The target is thymidylate kinase from Campylobacterota: MYILIEGIDRAGKSTQIEKLKTLFPDALFTKEPGCTPLGNKIRDMVLHTQNPSSLAELFLFLADRAEHIEKVILPNLKKTIISDRGYISGIAYAAIKTELDLPTLRNLNAIAMKNVYPDKIVFLELSENELRKRMDALPLDSIEQRGIEYLMQVQSIMKKVIQSEPIPSLILDASLDEEVIFQTILTFIKE

The starting design is a 91-residue minibinder: MKVEELEKRLREIKKEKLEEGKNEDMNKVLTEIFKVAYKLGKDLSEEKKKEIVKIMVNAIYKANRGENIKTQEDKEKHVDVLIEKLKEVFE

Modelled complex:
Amino acid sequence: MYILIEGIDRAGKSTQIEKLKTLFPDALFTKEPGCTPLGNKIRDMVLHTQNPSSLAELFLFLADRAEHIEKVILPNLKKTIISDRGYISGIAYAAIKTELDLPTLRNLNAIAMKNVYPDKIVFLELSENELRKRMDALPLDSIEQRGIEYLMQVQSIMKKVIQSEPIPSLILDASLDEEVIFQTILTFIKE
Amino acid sequence: MKVEELEKRLREIKKEKLEEGKNEDMNKVLTEIFKVAYKLGKDLSEEKKKEIVKIMVNAIYKANRGENIKTQEDKEKHVDVLIEKLKEVFE
């Protein structure tokens, strides 16, 4: 079973993944980007930037995703696989950076994924107020405020894409108590 | 006494978030209901506290996965059923 956990930074994915690791020691825990030898080189190229074109960056992350699917996901489909981010993140960030439409981005990702989709998607959603609190925000300058607005836009696109997918999904308020979030995820996984 | 306080506060959440043309997101409504119920249930037995969690997990799961909770009236019915289930734990 291939389970995808999505959410913007500060949504609490790491906390939930650590709880799941304790309960499912035989599950494969993975992430995107940079979970294969090739993927790590791709991540390093983007990090050591010359400010690559948005389209070039998109193709690099699609290559990382393709390698992740073929080398990590496909060989382990008989296990429970829990991935920290995947194609939903890929579509959402690219939609803002490249201005390509969602059908185009979905098709590019379908090719990269070899049509291997998650069986279930979990999405942790933050309100803007909760995101501000979690960023430990003092009075924000205009640059820091733009970072919050950017993340809220990314999150809005993630939710829109998830809701349009035929894949069973669970959308949770990230301000819920961590144990309630965890128990709800468990109920969904075991369904 | 606690069951009366529970019902009063949960009916207030419903009125503020779902009634009179208001159409708040069900995840936010259920999150607020849980926070109230769990705080008021702090002194209940561990078995009853686990029952509150179970009731809320089921309600949140149904709201996310239930295709029958689409209209304003569906949302209000879902919350009414939830309130009665939570009251039983406090009784």

The site lies mostly near the target's C-terminus. It comprises a strand from Ser169 to Asp173, a loop carrying Leu176 and Asp177, and a helix presenting Val180, Gln183, Thr184, Thr187 and Phe188, with Glu125, Lys159 and Glu191 nearby. The binder faces this surface with its second and third helices.

Every structure and change in binding described here comes from computation rather than measurement. Each round edits the best design so far, called the template, and is judged against it.

Round 1 makes D25E/Y38R, and the pair is predicted to stabilize the complex greatly. Tyr38, on the binder's second helix, has no steady partner, whereas Arg38 lies against the target's Asp177 and forms a salt bridge with it. In a binder loop, Glu25 pairs with the target's Lys159 while remaining near the like-charged Glu125. Elsewhere, the binder's Thr31 gains a hydrogen bond to the target's Asp173, and its Phe34 and Val57 gain packing while Asn64 loses some. The new charge pairs plausibly help, though this round cannot separate them. Both edits enter the template.

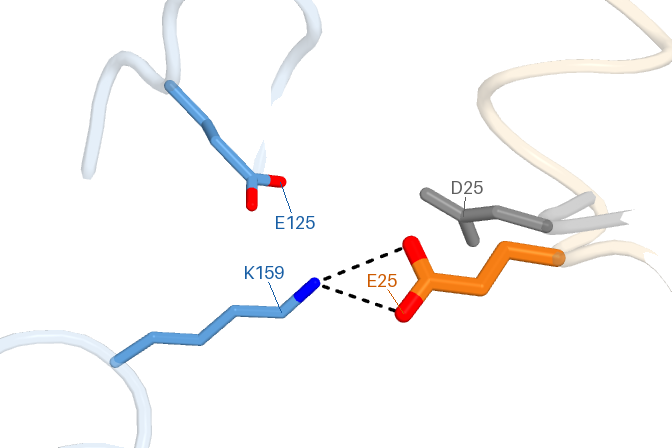
D25E is shown with the old side chain in gray, the new one in orange, and the target's Glu125 and Lys159 in blue. In every panel, a dashed line is a polar contact in that particular model; the description keeps to bonds found in a majority of the models.

Round 2 tries V57L, giving a much poorer predicted binder. Val57, on the binder's third helix, nestles against Val180, Gln183 and Thr184 of the target helix. With leucine, the binder cannot be placed reliably, so there are no new contacts to read. Both residues are hydrophobic, which suggests that leucine's extra length or different branching fits badly between the helices. Valine stays.

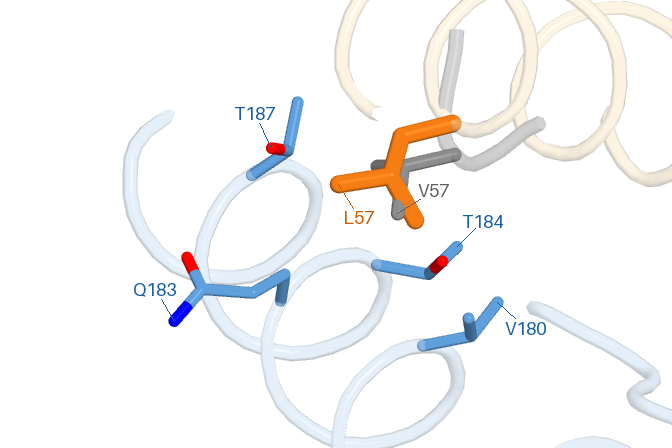
V57L is shown beside the target's Val180, Gln183, Thr184 and Thr187.

Round 3 combines E25R/R65Q, and the result is expected to be a far weaker binder. Arg65, on the binder's third helix, rests against the target's Pro168 and Phe188, hydrogen-bonds to the Ser169 backbone and pairs with Glu191. Glutamine is shorter and uncharged, while arginine at binder position 25 would face the target's Lys159 with a like charge. Either could be costly, but the variant has no dependable pose to consult. The template is unchanged.

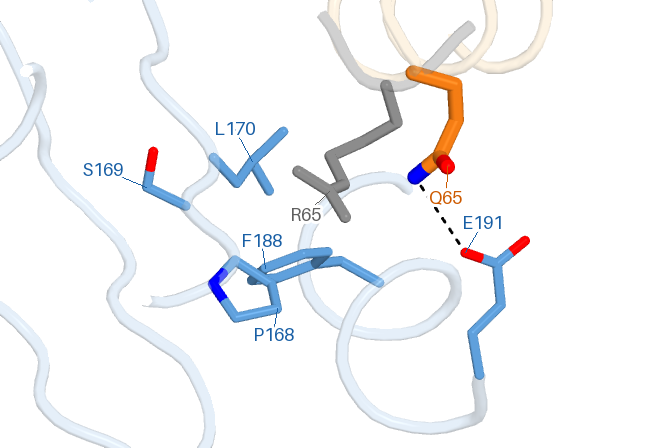
R65Q is shown with the target's Pro168, Ser169, Phe188 and Glu191.

Round 4 introduces N27L, which is predicted to destabilize the complex severely. Asn27, on the binder's second helix, hydrogen-bonds to the backbone of the target's Ile171. Leucine is similar in size but cannot form that bond, and only grazes Ile171. The binder's Arg65 also loses its packing, although its Tyr61 gains contact with the target's Glu191. The strand backbone probably needs a polar partner here, and Asn27 is retained.

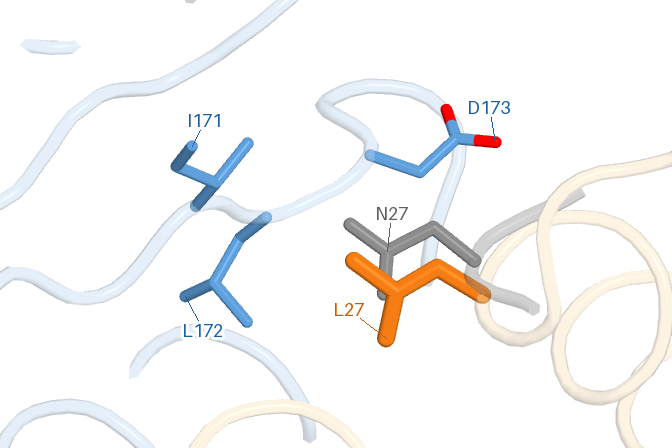
N27L is shown beside the target's Ile171, Leu172 and Asp173.

Round 5 makes E25D/E88K and yields a better predicted binder. Back at aspartate, binder residue 25 keeps both the salt bridge to the target's Lys159 and its closeness to Glu125, so the bridge does not require glutamate's length. Residue 88, on the binder's fourth helix, has no lasting target contact in either form. The contacts do not explain this gain. Both edits are carried forward.

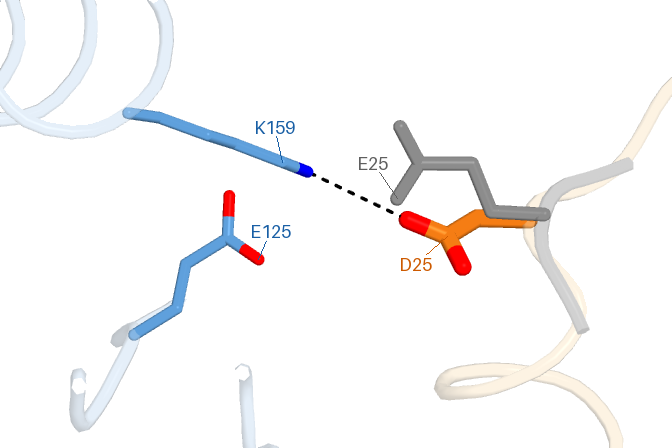
E25D is shown with the target's Glu125 and Lys159.

Round 6 tests T31V, and a much weaker binder is expected. Thr31, on the binder's second helix, touches the target's Asp173 and Leu176 and hydrogen-bonds to that aspartate. Valine has nearly the same shape, with a methyl in place of the hydroxyl, yet no convincing complex emerges. Such a close comparison points to the hydroxyl as the important feature. Threonine remains.

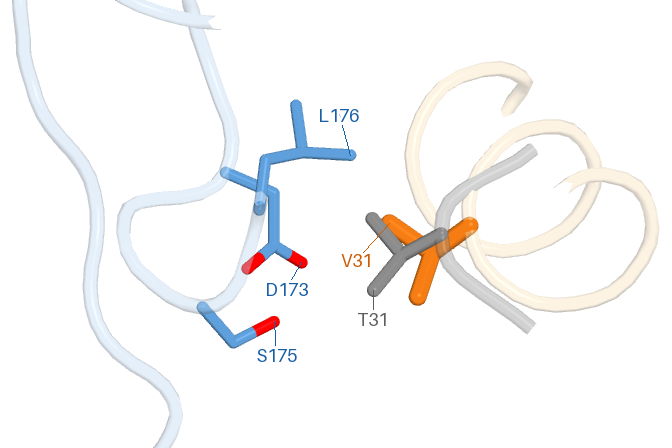
T31V is shown near the target's Asp173, Ser175 and Leu176.

Round 7 pairs R38N/R65H, a combination predicted to destabilize the complex greatly. The template's Arg38 bridges to the target's Asp177, while its Arg65 reaches the target's Pro168, Ser169 and Phe188. The variant's placement is uncertain. Both replacements are shorter, and neither is reliably positive, so lost reach and charge may matter at either position. Neither edit is kept.

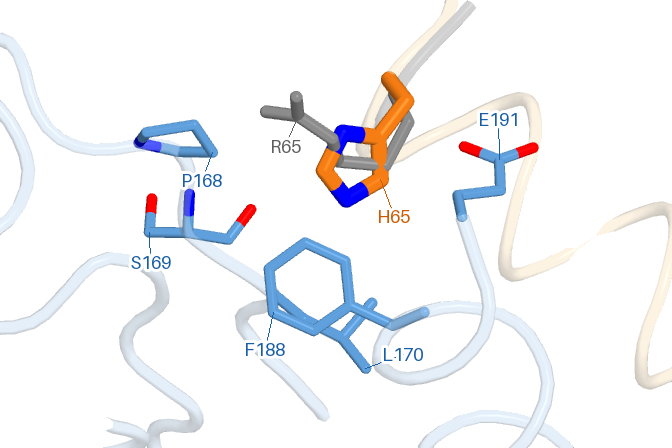
R65H is shown among the target's Pro168, Ser169, Phe188 and Glu191.

Round 8 brings V57Q/R65F, producing a far poorer predicted binder, again without a trustworthy pose. Glutamine puts a longer, polar group where the binder's Val57 meets the target helix. Phenylalanine could in principle lie against the target's Pro168 and Phe188, but its ring cannot replace arginine's hydrogen bond to Ser169. The two effects cannot be disentangled, and the template stands.

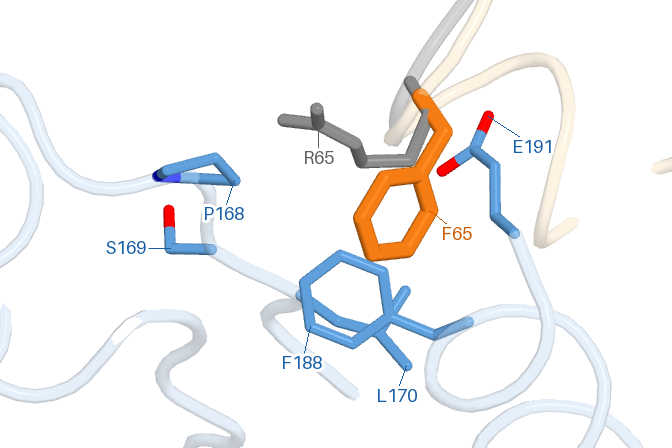
R65F, laid onto the earlier design's pose, is shown with the target's Pro168, Ser169, Phe188 and Glu191.

Round 9 tries T31L, which is expected to make a much weaker binder. Leucine lacks the hydroxyl that the binder's Thr31 offers to the target's Asp173, and it adds bulk. No reliable arrangement is found. Since the smaller valine also fares badly, the missing hydrogen bond is the simplest shared explanation. The edit is dropped.

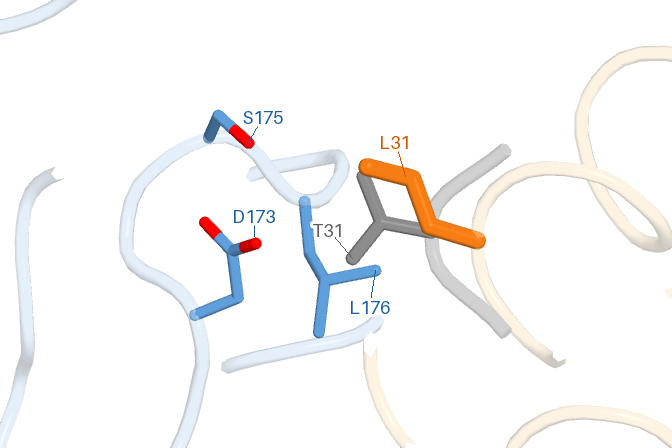
T31L is shown beside the target's Asp173, Ser175 and Leu176.

Round 10 makes F34Y, and this is predicted to stabilize the complex. Phe34, on the binder's second helix, lies against the target's Asp177 and Val180. Tyrosine preserves those contacts, adds packing against Leu176 and forms a hydrogen bond to Asp177. It seems well matched to this mixed patch, offering a ring to the nonpolar residues and a hydroxyl to the acidic one. Tyr34 joins the template.

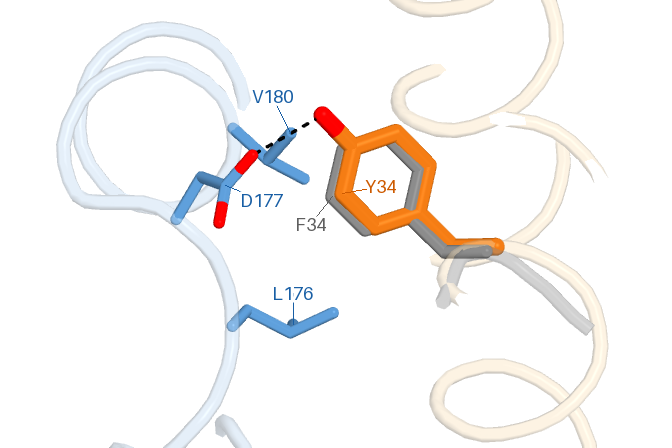
F34Y is shown with the target's Leu176, Asp177 and Val180.

Round 11 combines R38F/Y61V and gives a poorer predicted binder. Binder residue 38 trades its salt bridge with the target's Asp177 for contact with Val180. On the binder's third helix, Tyr61 spans the target's Thr184, Thr187 and Phe188 and hydrogen-bonds to Glu191, whereas valine reaches only Phe188. The pose shifts: the binder's Asn27, Thr31 and Tyr34 lose their former hydrogen bonds, and Tyr34 finds the target's Thr184 instead. The new contacts apparently fail to repay these losses, and both edits are discarded.

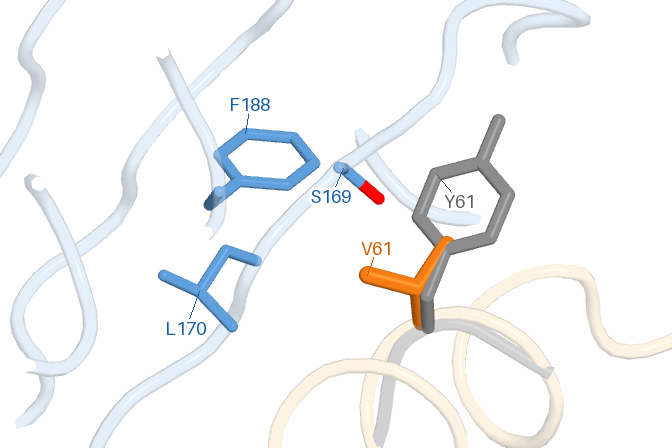
Y61V, with the old binder laid onto the new pose, is shown near the target's Ser169, Leu170 and Phe188.

Round 12 tests R65N, which is predicted to destabilize the complex sharply. Asparagine merely brushes the target's Glu191, giving up arginine's salt bridge, its bond to the Ser169 backbone and its packing against Pro168 and Phe188. This single edit isolates binder position 65 and suggests that a polar group needs arginine's reach or charge to serve here. Arg65 stays.

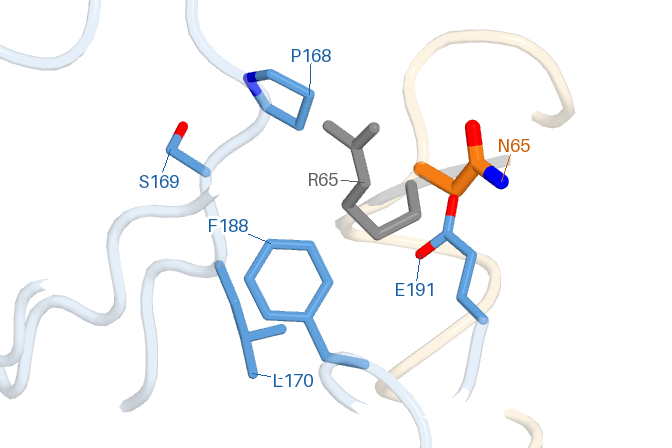
R65N is shown beside the target's Pro168, Ser169, Phe188 and Glu191.

Round 13 introduces T31Y, and the variant is a far poorer predicted binder with no well-defined pose. Tyrosine has a hydroxyl, but holds it at the end of a large ring. Taken with valine and leucine, this suggests that the space beside the target's Asp173 and Leu176 suits a hydroxyl close to the binder's backbone. The template keeps Thr31.

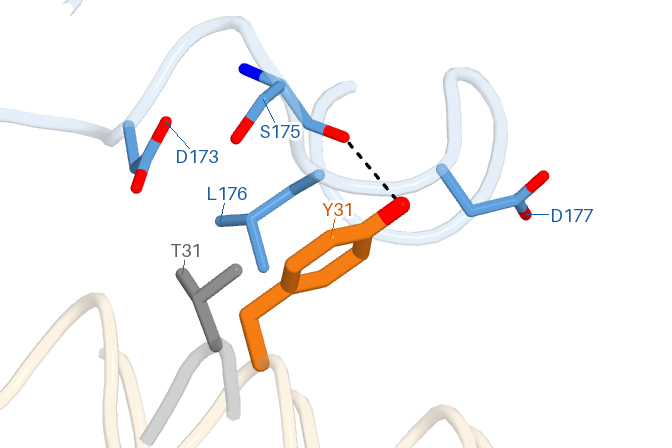
T31Y is shown with the target's Asp173, Ser175, Leu176 and Asp177.

Round 14 makes Y34L, and the design is expected to be a weaker binder. Of tyrosine's target partners, leucine retains only Val180, losing Leu176 and both the packing and the hydrogen bond at Asp177. The binder's Arg38 also stops packing against that aspartate, hinting that the ring helps seat its neighbour one helical turn away. Tyrosine is retained.

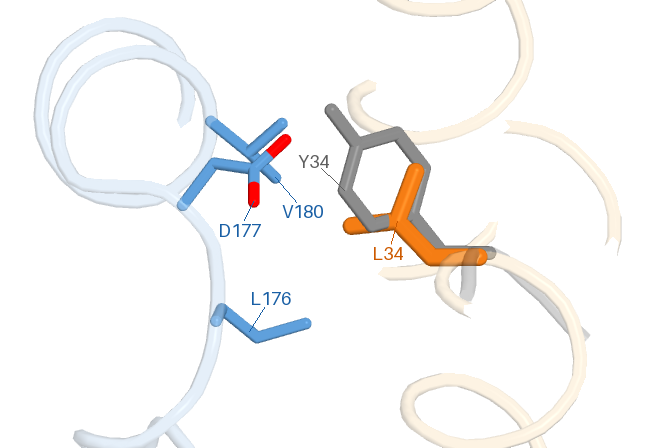
Y34L is shown near the target's Leu176, Asp177 and Val180.

Round 15 pairs N27H/Y34F, which is predicted to destabilize the complex greatly. Binder residue 27 exchanges its bond to the target's Ile171 backbone for a hydrogen bond to Glu125 and packing against Asp173. The binder also loses the hydrogen bonds from its residues 34 and 65, though its Tyr61 gains packing. Reversing round 10 should cost something, but the larger drop suggests that histidine contributes too. Neither edit is adopted.

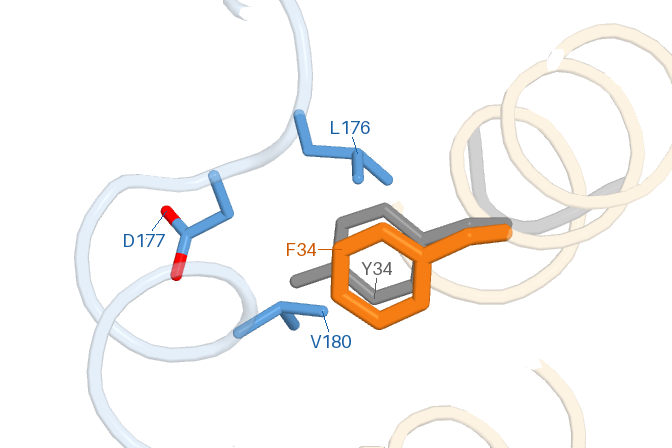
Y34F is shown beside the target's Leu176, Asp177 and Val180.

Round 16 tries I60V/R65I, giving a much poorer predicted binder. On the binder's third helix, residue 60 touches the target's Leu176 in either form. The binder's Ile65 settles against the target's Leu170 and Phe188 but loses Pro168 and the polar links to Ser169 and Glu191. Farther away, the binder's Tyr34 loses its hydrogen bond and Arg38 its packing. Losing Arg65 is a plausible cause given round 12, although I60V is never tested alone. The template is unchanged.

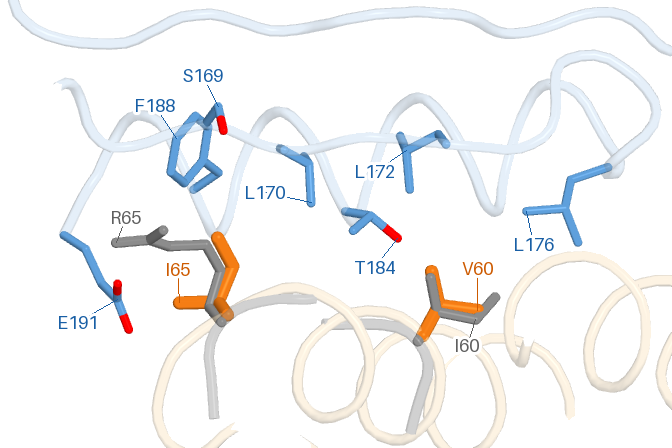
I60V/R65I is shown with the target's Ser169, Leu170, Leu176, Phe188 and Glu191.

The best design overall is the template from round 10, which carries F34Y/Y38R/E88K, with position 25 back at its original aspartate. It is expected to be a far stronger binder than the starting design, and its interface is modelled with confidence.

Its sequence is: MKVEELEKRLREIKKEKLEEGKNEDMNKVLTEIYKVARKLGKDLSEEKKKEIVKIMVNAIYKANRGENIKTQEDKEKHVDVLIEKLKKVFE

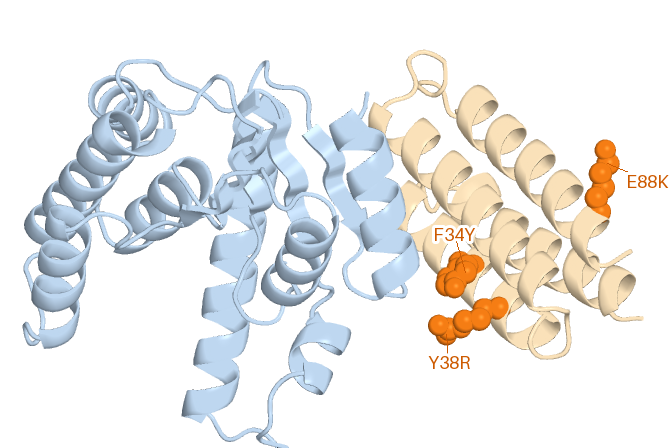
The final complex is shown with the target in pale blue, the binder in pale orange, and side chains that differ from the start as orange spheres.

The predictions favor a binder that combines close packing with well-placed polar groups. On the binder's second helix, that means asparagine at 27 for the target's Ile171 backbone, threonine's compact hydroxyl at 31 for Asp173, and tyrosine at 34 with arginine at 38 around Asp177. The support for Arg38 comes only from paired edits, as does that for an acidic binder residue at 25 facing the target's Lys159.

On the third helix, they favor a small valine at 57 against the target helix and a long, charged arginine at 65 spanning the target's Pro168, Ser169, Phe188 and Glu191. The binder's Tyr61 adds broad packing and a hydrogen bond, though it is never tested alone, and its Val53, Ile60 and Asn64 complete the contact surface. The predictions argue against adding bulk at 31 or 57, shortening residue 65, removing the ring at 34, or exchanging this interface's hydrogen-bonding side chains for purely hydrophobic ones.